How does a binder grip a surface where charged and polar side chains are interspersed with a few nonpolar and aromatic ones? Polar groups give up water when they are buried and need partners in return, while nonpolar patches call for a close fit. That is the problem posed by this site on an ArsR family transcriptional regulator from Alphaproteobacteria, and the binder here is a nanobody. All outcomes are predictions drawn from computer models of the two proteins together, with nothing measured.

The target sequence, possibly one domain of the protein: MDKIFKALASEPRRRILHYLATEPMTVGEIADNFEMTMPSISKHLAVLREAELVREQKHGQYMLYSLMADRLTGQLYAFLSEFCPDARALVETRRNRRGRTRATAVAKPDQSAPAQ

The starting nanobody: QVQLQESGGGLVQAGGSLRLSCAVSGSISDFDGMGWYRQAPGKQREFVASILSDGVTFYRDSVKGRFTISRDNAKNTVYLQMNSLKPEDTAVYYCNAQKFTDKYGSSRVRYWGQGTQVTVSS

Folding the sequences together gives this model.
Amino acid sequence: MDKIFKALASEPRRRILHYLATEPMTVGEIADNFEMTMPSISKHLAVLREAELVREQKHGQYMLYSLMADRLTGQLYAFLSEFCPDARALVETRRNRRGRTRATAVAKPDQSAPAQ
Amino acid sequence: QVQLQESGGGLVQAGGSLRLSCAVSGSISDFDGMGWYRQAPGKQREFVASILSDGVTFYRDSVKGRFTISRDNAKNTVYLQMNSLKPEDTAVYYCNAQKFTDKYGSSRVRYWGQGTQVTVSS
């Protein structure tokens, strides 16, 4: 748990995790988004790897990083469960809902786009 | 030039299954990876799954365990088996072929298909 909180305390590391939530990336792809050197990005990735928040996999000469989202969410849920045996109590507002159904974001079906 | 053609989309009830196919006009072994992406109306295109040339796979968390990407190199075809479909899986699904631009993998050239509609009714 301490490794995860220390890893998440860094804004650059939270941004790296945000990019990896979209798809797996190389160090070069991540660095291109940060205006940081590849060694600096690699140091952040090492901290994230030690916290078991990212996984690296070799592909030819590249190393691809992917988010271990199940690990992250599982650890955060375990932490919350230590402080509230019933996690629903922390989100009481659902019991007091204004009768609102879960509406999807108002995404109306678009007419056929000419190019996709 | 590389051309990709998706097929297998359609209308299905929630909980149902579909299998998408993507035929590639060249050899899929010439690429570093193949992938599936999707775009719902009013939303940005999002990653669904990918398979690299060495067989390593990646999945978006929301589809993990429900979707399976595979390929047949002899047929130059990539598949997406979609099980336990939900209304939120409704989107146009795009196949994509990927090749890294340099030895550091700083970016990828991506070749896209035209997309196939998947609609999951509740």

Residues are numbered sequentially along each chain, without an antibody numbering scheme. Each variant makes one swap in the nanobody and is compared with the current lead, initially the starting design.

What does S107A do in CDR3? The variant ranks about the same, and the starting design stays. Serine and alanine both only graze the target's Glu29, so although the pose shifts, the hydroxyl appears to contribute little.

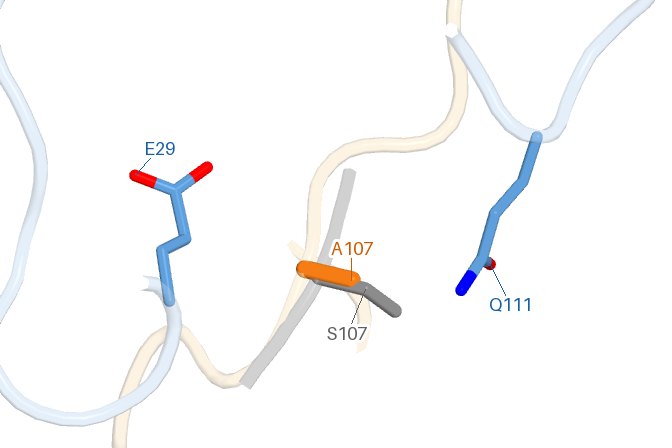
S107A near target Glu29 and Gln111, the old binder overlaid on the new pose, with the old side chain gray, the new one orange and target residues blue. These views use one predicted model apiece and draw its polar contacts as dashes; some don't hold up in repeat predictions, and the text doesn't count them.

How does D54E fare in CDR2? Predicted affinity is far higher, and this variant becomes the current lead. Glutamate, like aspartate, hydrogen-bonds to the target's His59 and rests against it. The gains lie elsewhere: binder Asp32 now hydrogen-bonds to His59, Phe100 leans on the same ring, and Ser106 meets target Gly28. The extra methylene may let the loops settle more closely around the histidine.

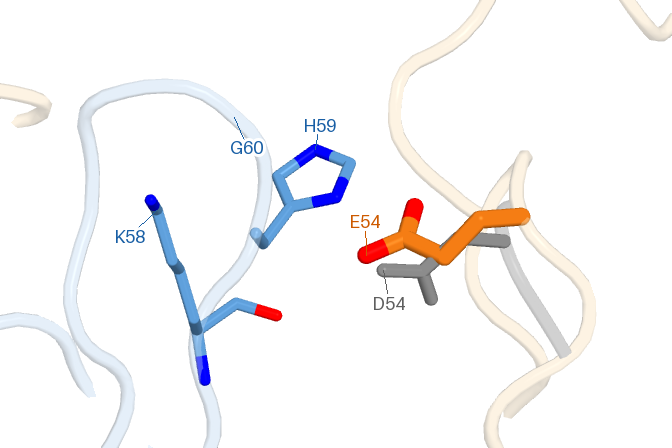
D54E with target Lys58, His59 and Gly60.

What comes of G33A in CDR1? It is superior by the score and is carried forward. Neither residue makes steady contact with the target, but binder Phe100 now reaches target Leu64. The added methyl may act indirectly, steadying the backbone or nudging its neighbors.

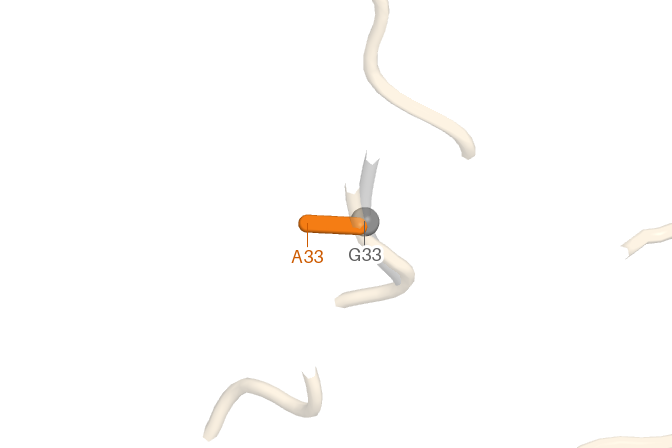
G33A, with no target residue near enough to draw.

What about D32I, next door in CDR1? This variant is expected to be a far weaker binder and is dropped. The binder's aspartate lies against target His59 and hydrogen-bonds to it; with isoleucine, no reliable pose emerges. A branched hydrocarbon cannot supply that bond and may also crowd the site.

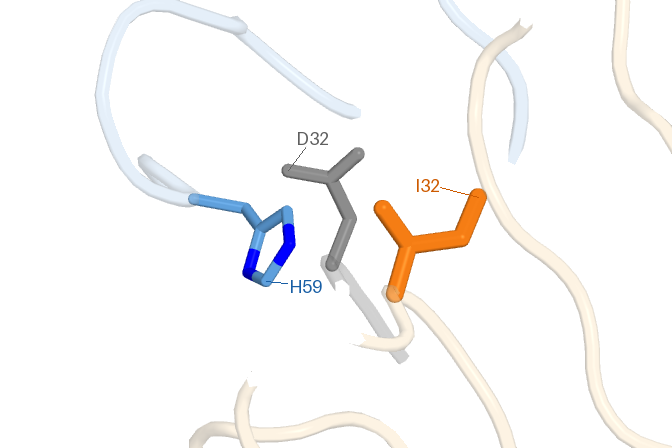
D32I with target His59.

Does S106P in CDR3 change the picture? Predicted affinity is essentially level, so the lead stands. Serine skims target Gly28, Glu29 and Asp32, and proline skims only the last. The pose shifts: binder Asp102 and Gly105 lose backbone hydrogen bonds to target Tyr62 and Thr26, while Phe100 gains one to Tyr62 and Ser107 settles against Glu29. These changes may cancel out.

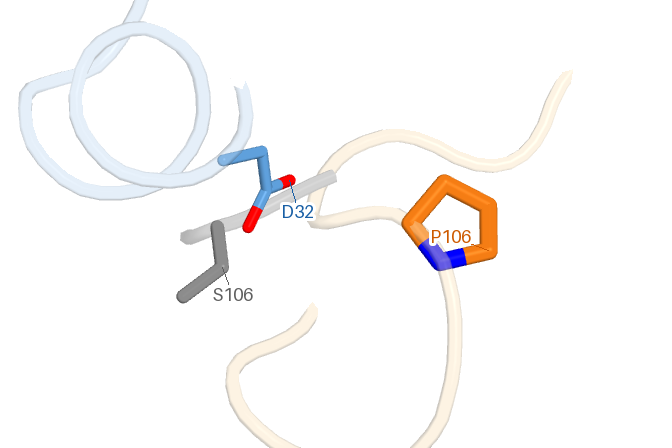
S106P near target Asp32, with the old binder overlaid on the new pose.

How does F100T in CDR3 compare? It ranks far worse and is set aside. The phenylalanine ring nestles among target Thr26, His59, Tyr62 and Leu64, whereas the threonine variant cannot be placed with confidence. A short, polar side chain probably leaves too much of this patch uncovered.

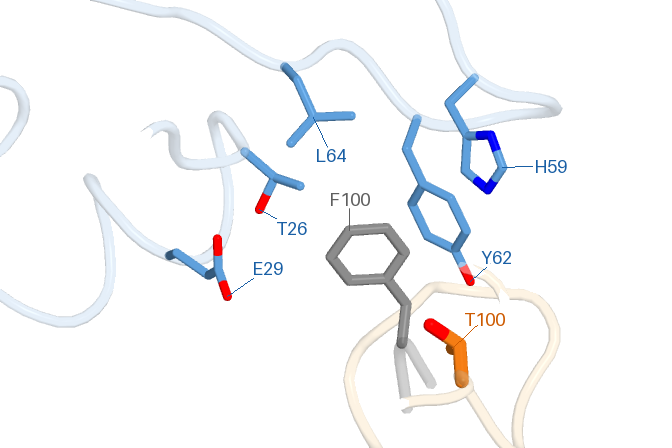
F100T overlaid on the earlier design's pose, with target Thr26, Glu29, His59, Tyr62 and Leu64.

What happens with V56Y in CDR2? The score shows no real difference, and valine stays. Both side chains lie against target Gln57, so the larger ring finds no new partner, and binder Phe100 loses touch with target Leu64. There seems to be room for bulk here but no reward.

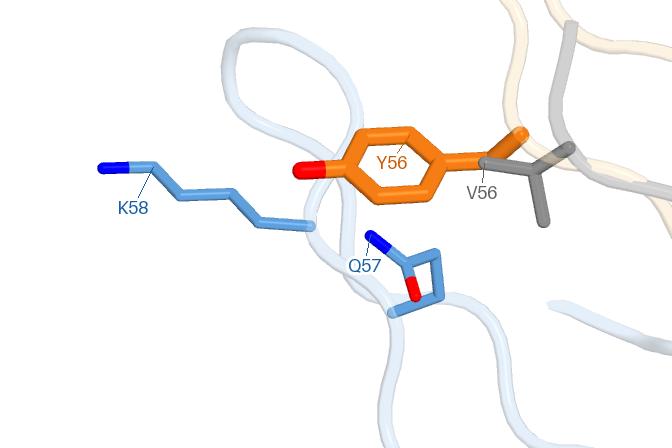
V56Y with target Gln57 and Lys58.

Where does D102G leave CDR3? The variant is expected to be a stronger binder and takes over as the current lead. Asp102 makes a backbone hydrogen bond to target Tyr62, which glycine merely brushes. However, binder Phe100 now makes a backbone bond to that tyrosine, and Arg108 gains a salt bridge to target Glu23. Glycine's flexibility may let the loop reseat, and shedding a negative charge may suit this acidic region.

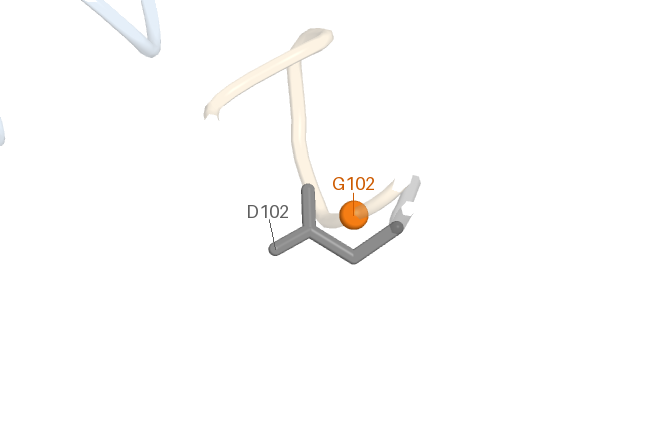
D102G, with no target residue within drawing range.

What is the effect of R110E in CDR3? Predicted affinity is far lower, and arginine is retained. Arg110 forms a salt bridge with target Glu23, and with glutamate in its place the modeled complex has no dependable arrangement. Turning an attraction into a repulsion between two acids is the likely cause.

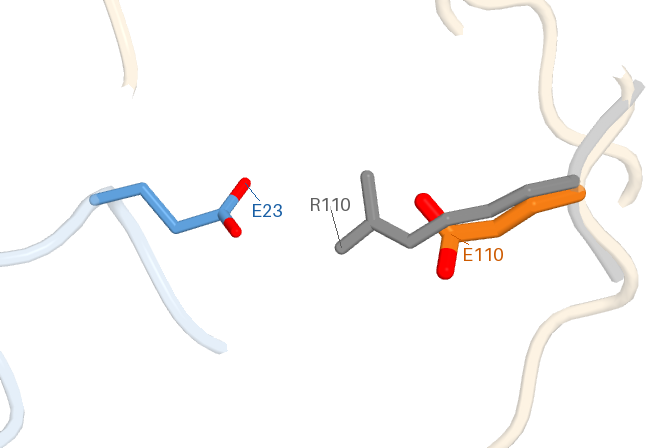
R110E overlaid on the earlier design's pose, with target Glu23.

How does G55S play out in CDR2? It is inferior by the score and goes no further. Glycine has no lasting target contact, and serine only glances off target Gln57, so the contacts do not explain the loss. The loop may need a backbone shape that glycine adopts more easily.

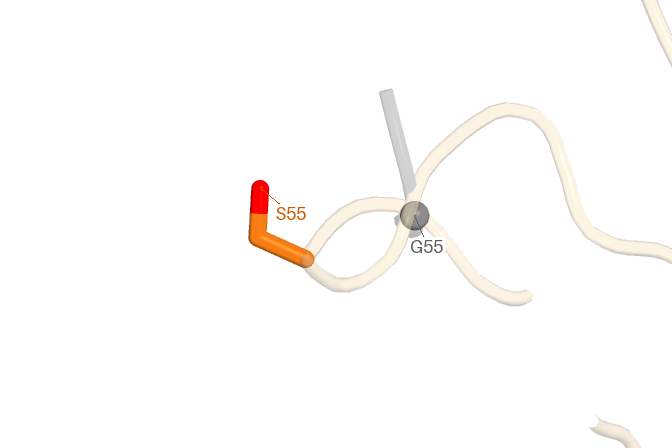
G55S, with the old binder overlaid on the new pose and no target residue near enough to draw.

What does D32A do in CDR1? The variant ranks worse, so aspartate stays. Alanine still touches target His59 but cannot hydrogen-bond to it, and binder Leu52 also loses contact with that ring. The setback is milder than with isoleucine, which suggests that the bond matters and that nonpolar bulk adds a further cost.

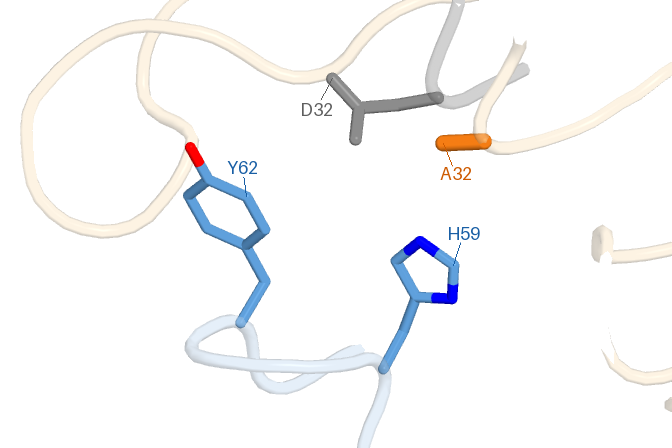
D32A with target His59 and Tyr62.

And K103P in CDR3? Predicted affinity hardly moves, leaving the lead as it is. Lysine and proline each have only fleeting contact with target Gly28. The lysine's charge appears dispensable, and the loop seems to accommodate a more rigid residue here.

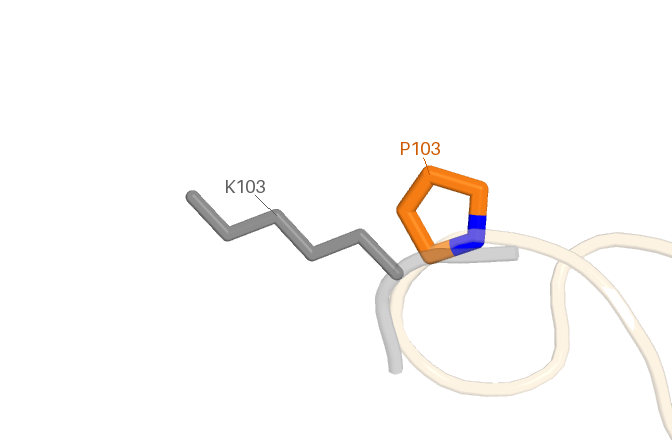
K103P, with no target residue close enough to show.

What follows from F100Y in CDR3? It ties with the current lead, which keeps phenylalanine. Tyrosine covers the same target residues, Thr26, His59, Tyr62 and Leu64, though the backbone hydrogen bond to Tyr62 is absent. Taken with the threonine result, this points to the large ring as the useful feature.

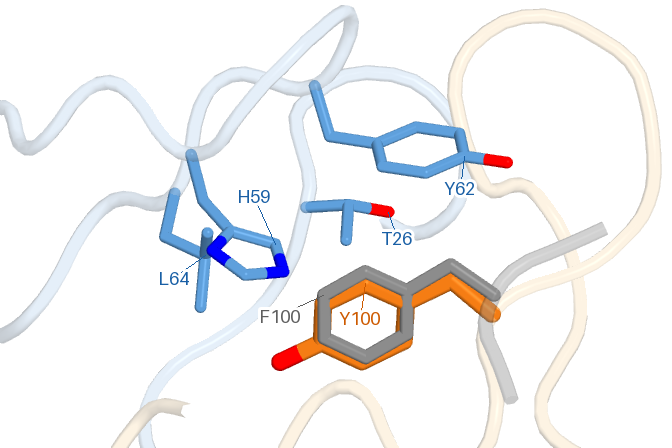
F100Y with target Thr26, His59, Tyr62 and Leu64.

How does the design respond to F58S in CDR2? A weaker binder is expected, and the swap is discarded. Phenylalanine spans target Pro24 and the strand residues Arg55, Gln57 and Ser66, while serine reaches only Pro24. A broad ring can lie across even polar side chains, and losing that coverage probably accounts for the drop.

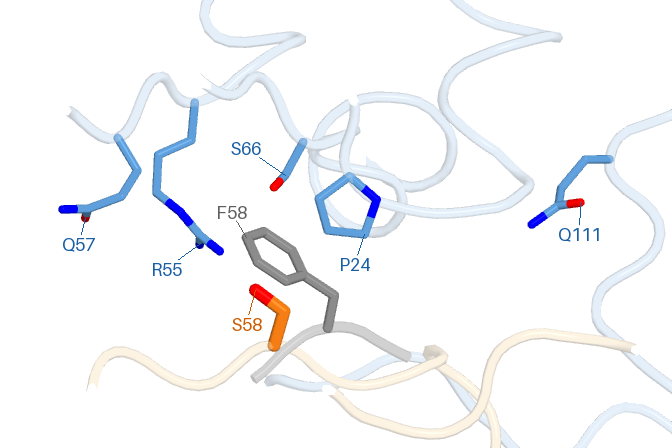
F58S with target Pro24, Arg55, Gln57, Ser66 and Gln111.

What of D32N in CDR1? It ranks alongside the current lead without replacing it. The pose shifts, yet asparagine keeps both the hydrogen bond and the close contact with target His59. Set beside isoleucine and alanine, this suggests that the binder needs a compact hydrogen-bonding group here, with or without a charge.

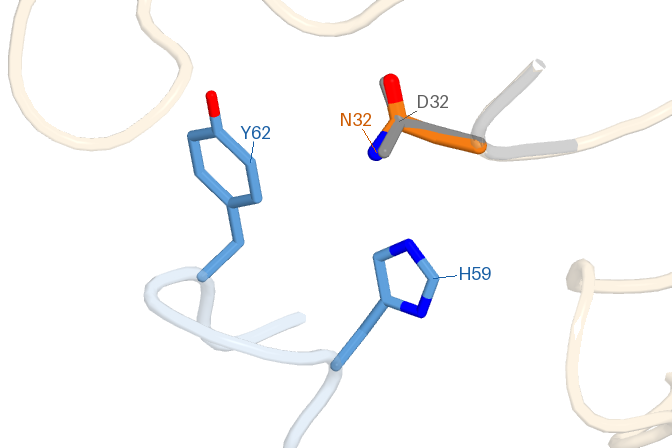
D32N with target His59 and Tyr62, the old binder overlaid on the new pose.

How does S106N fare in CDR3? It is about even by the score and is not adopted. Asparagine keeps serine's contact with target Gly28 and also meets target Asp32, forming a hydrogen bond, while binder Lys103 gains a backbone bond to target Gln61. These bonds may simply replace ones that water would otherwise make.

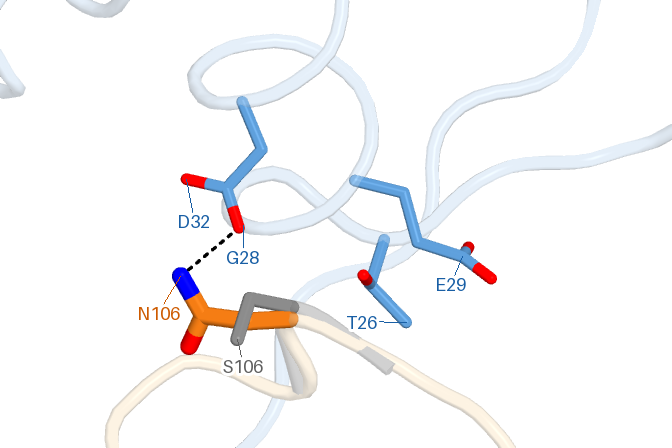
S106N with target Thr26, Gly28, Glu29 and Asp32.

What does Y104W bring to CDR3? Predicted affinity is much the same, and tyrosine remains. Both residues rest on target Met38 and form a backbone-to-backbone hydrogen bond with Gly28. That bond needs no particular side chain, and the larger ring finds no additional partner.

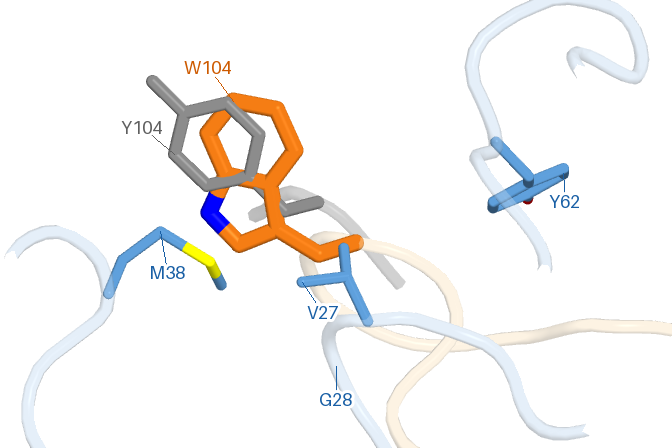
Y104W with target Val27, Gly28, Met38 and Tyr62.

Which design comes out best overall? It is the one carrying D54E, G33A and D102G, which ranks far better than the start and has a confidently predicted interface.

Its sequence: QVQLQESGGGLVQAGGSLRLSCAVSGSISDFDAMGWYRQAPGKQREFVASILSEGVTFYRDSVKGRFTISRDNAKNTVYLQMNSLKPEDTAVYYCNAQKFTGKYGSSRVRYWGQGTQVTVSS

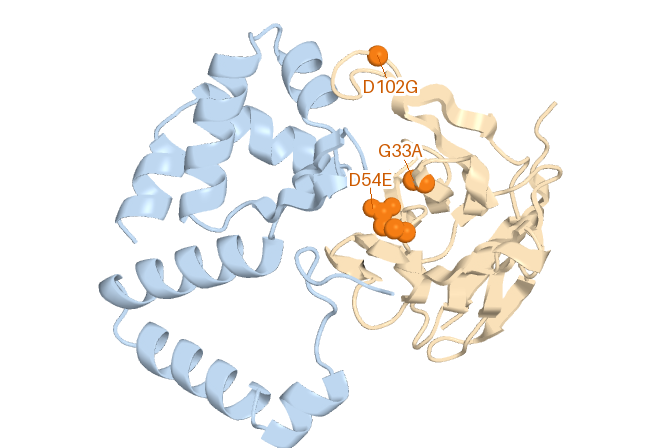
The whole final complex, with the target pale blue, the binder pale orange and the side chains that differ from the start as orange spheres.

So what does this target want from a binder? The predictions favor hydrogen-bonding partners around its His59: glutamate at binder position 54, and aspartate or asparagine at 32. They favor aromatic rings in two places, phenylalanine or tyrosine at 100 over the target's Thr26, His59, Tyr62 and Leu64, and phenylalanine at 58 across Pro24 and the nearby strands. The target's acids are met by arginines, with Arg110 pairing with Glu23, and Arg108, which no variant tests, pairing with both Glu23 and Glu29.

Small residues that may shape the loops also count, with alanine preferred at binder position 33 and glycine at 55 and 102. Positions 56, 103, 104, 106 and 107 tolerate the swaps tried, without gain. The predictions argue against nonpolar side chains at 32, small polar ones in place of the rings at 58 and 100, serine at 55, and a negative charge at 110 facing the target's Glu23.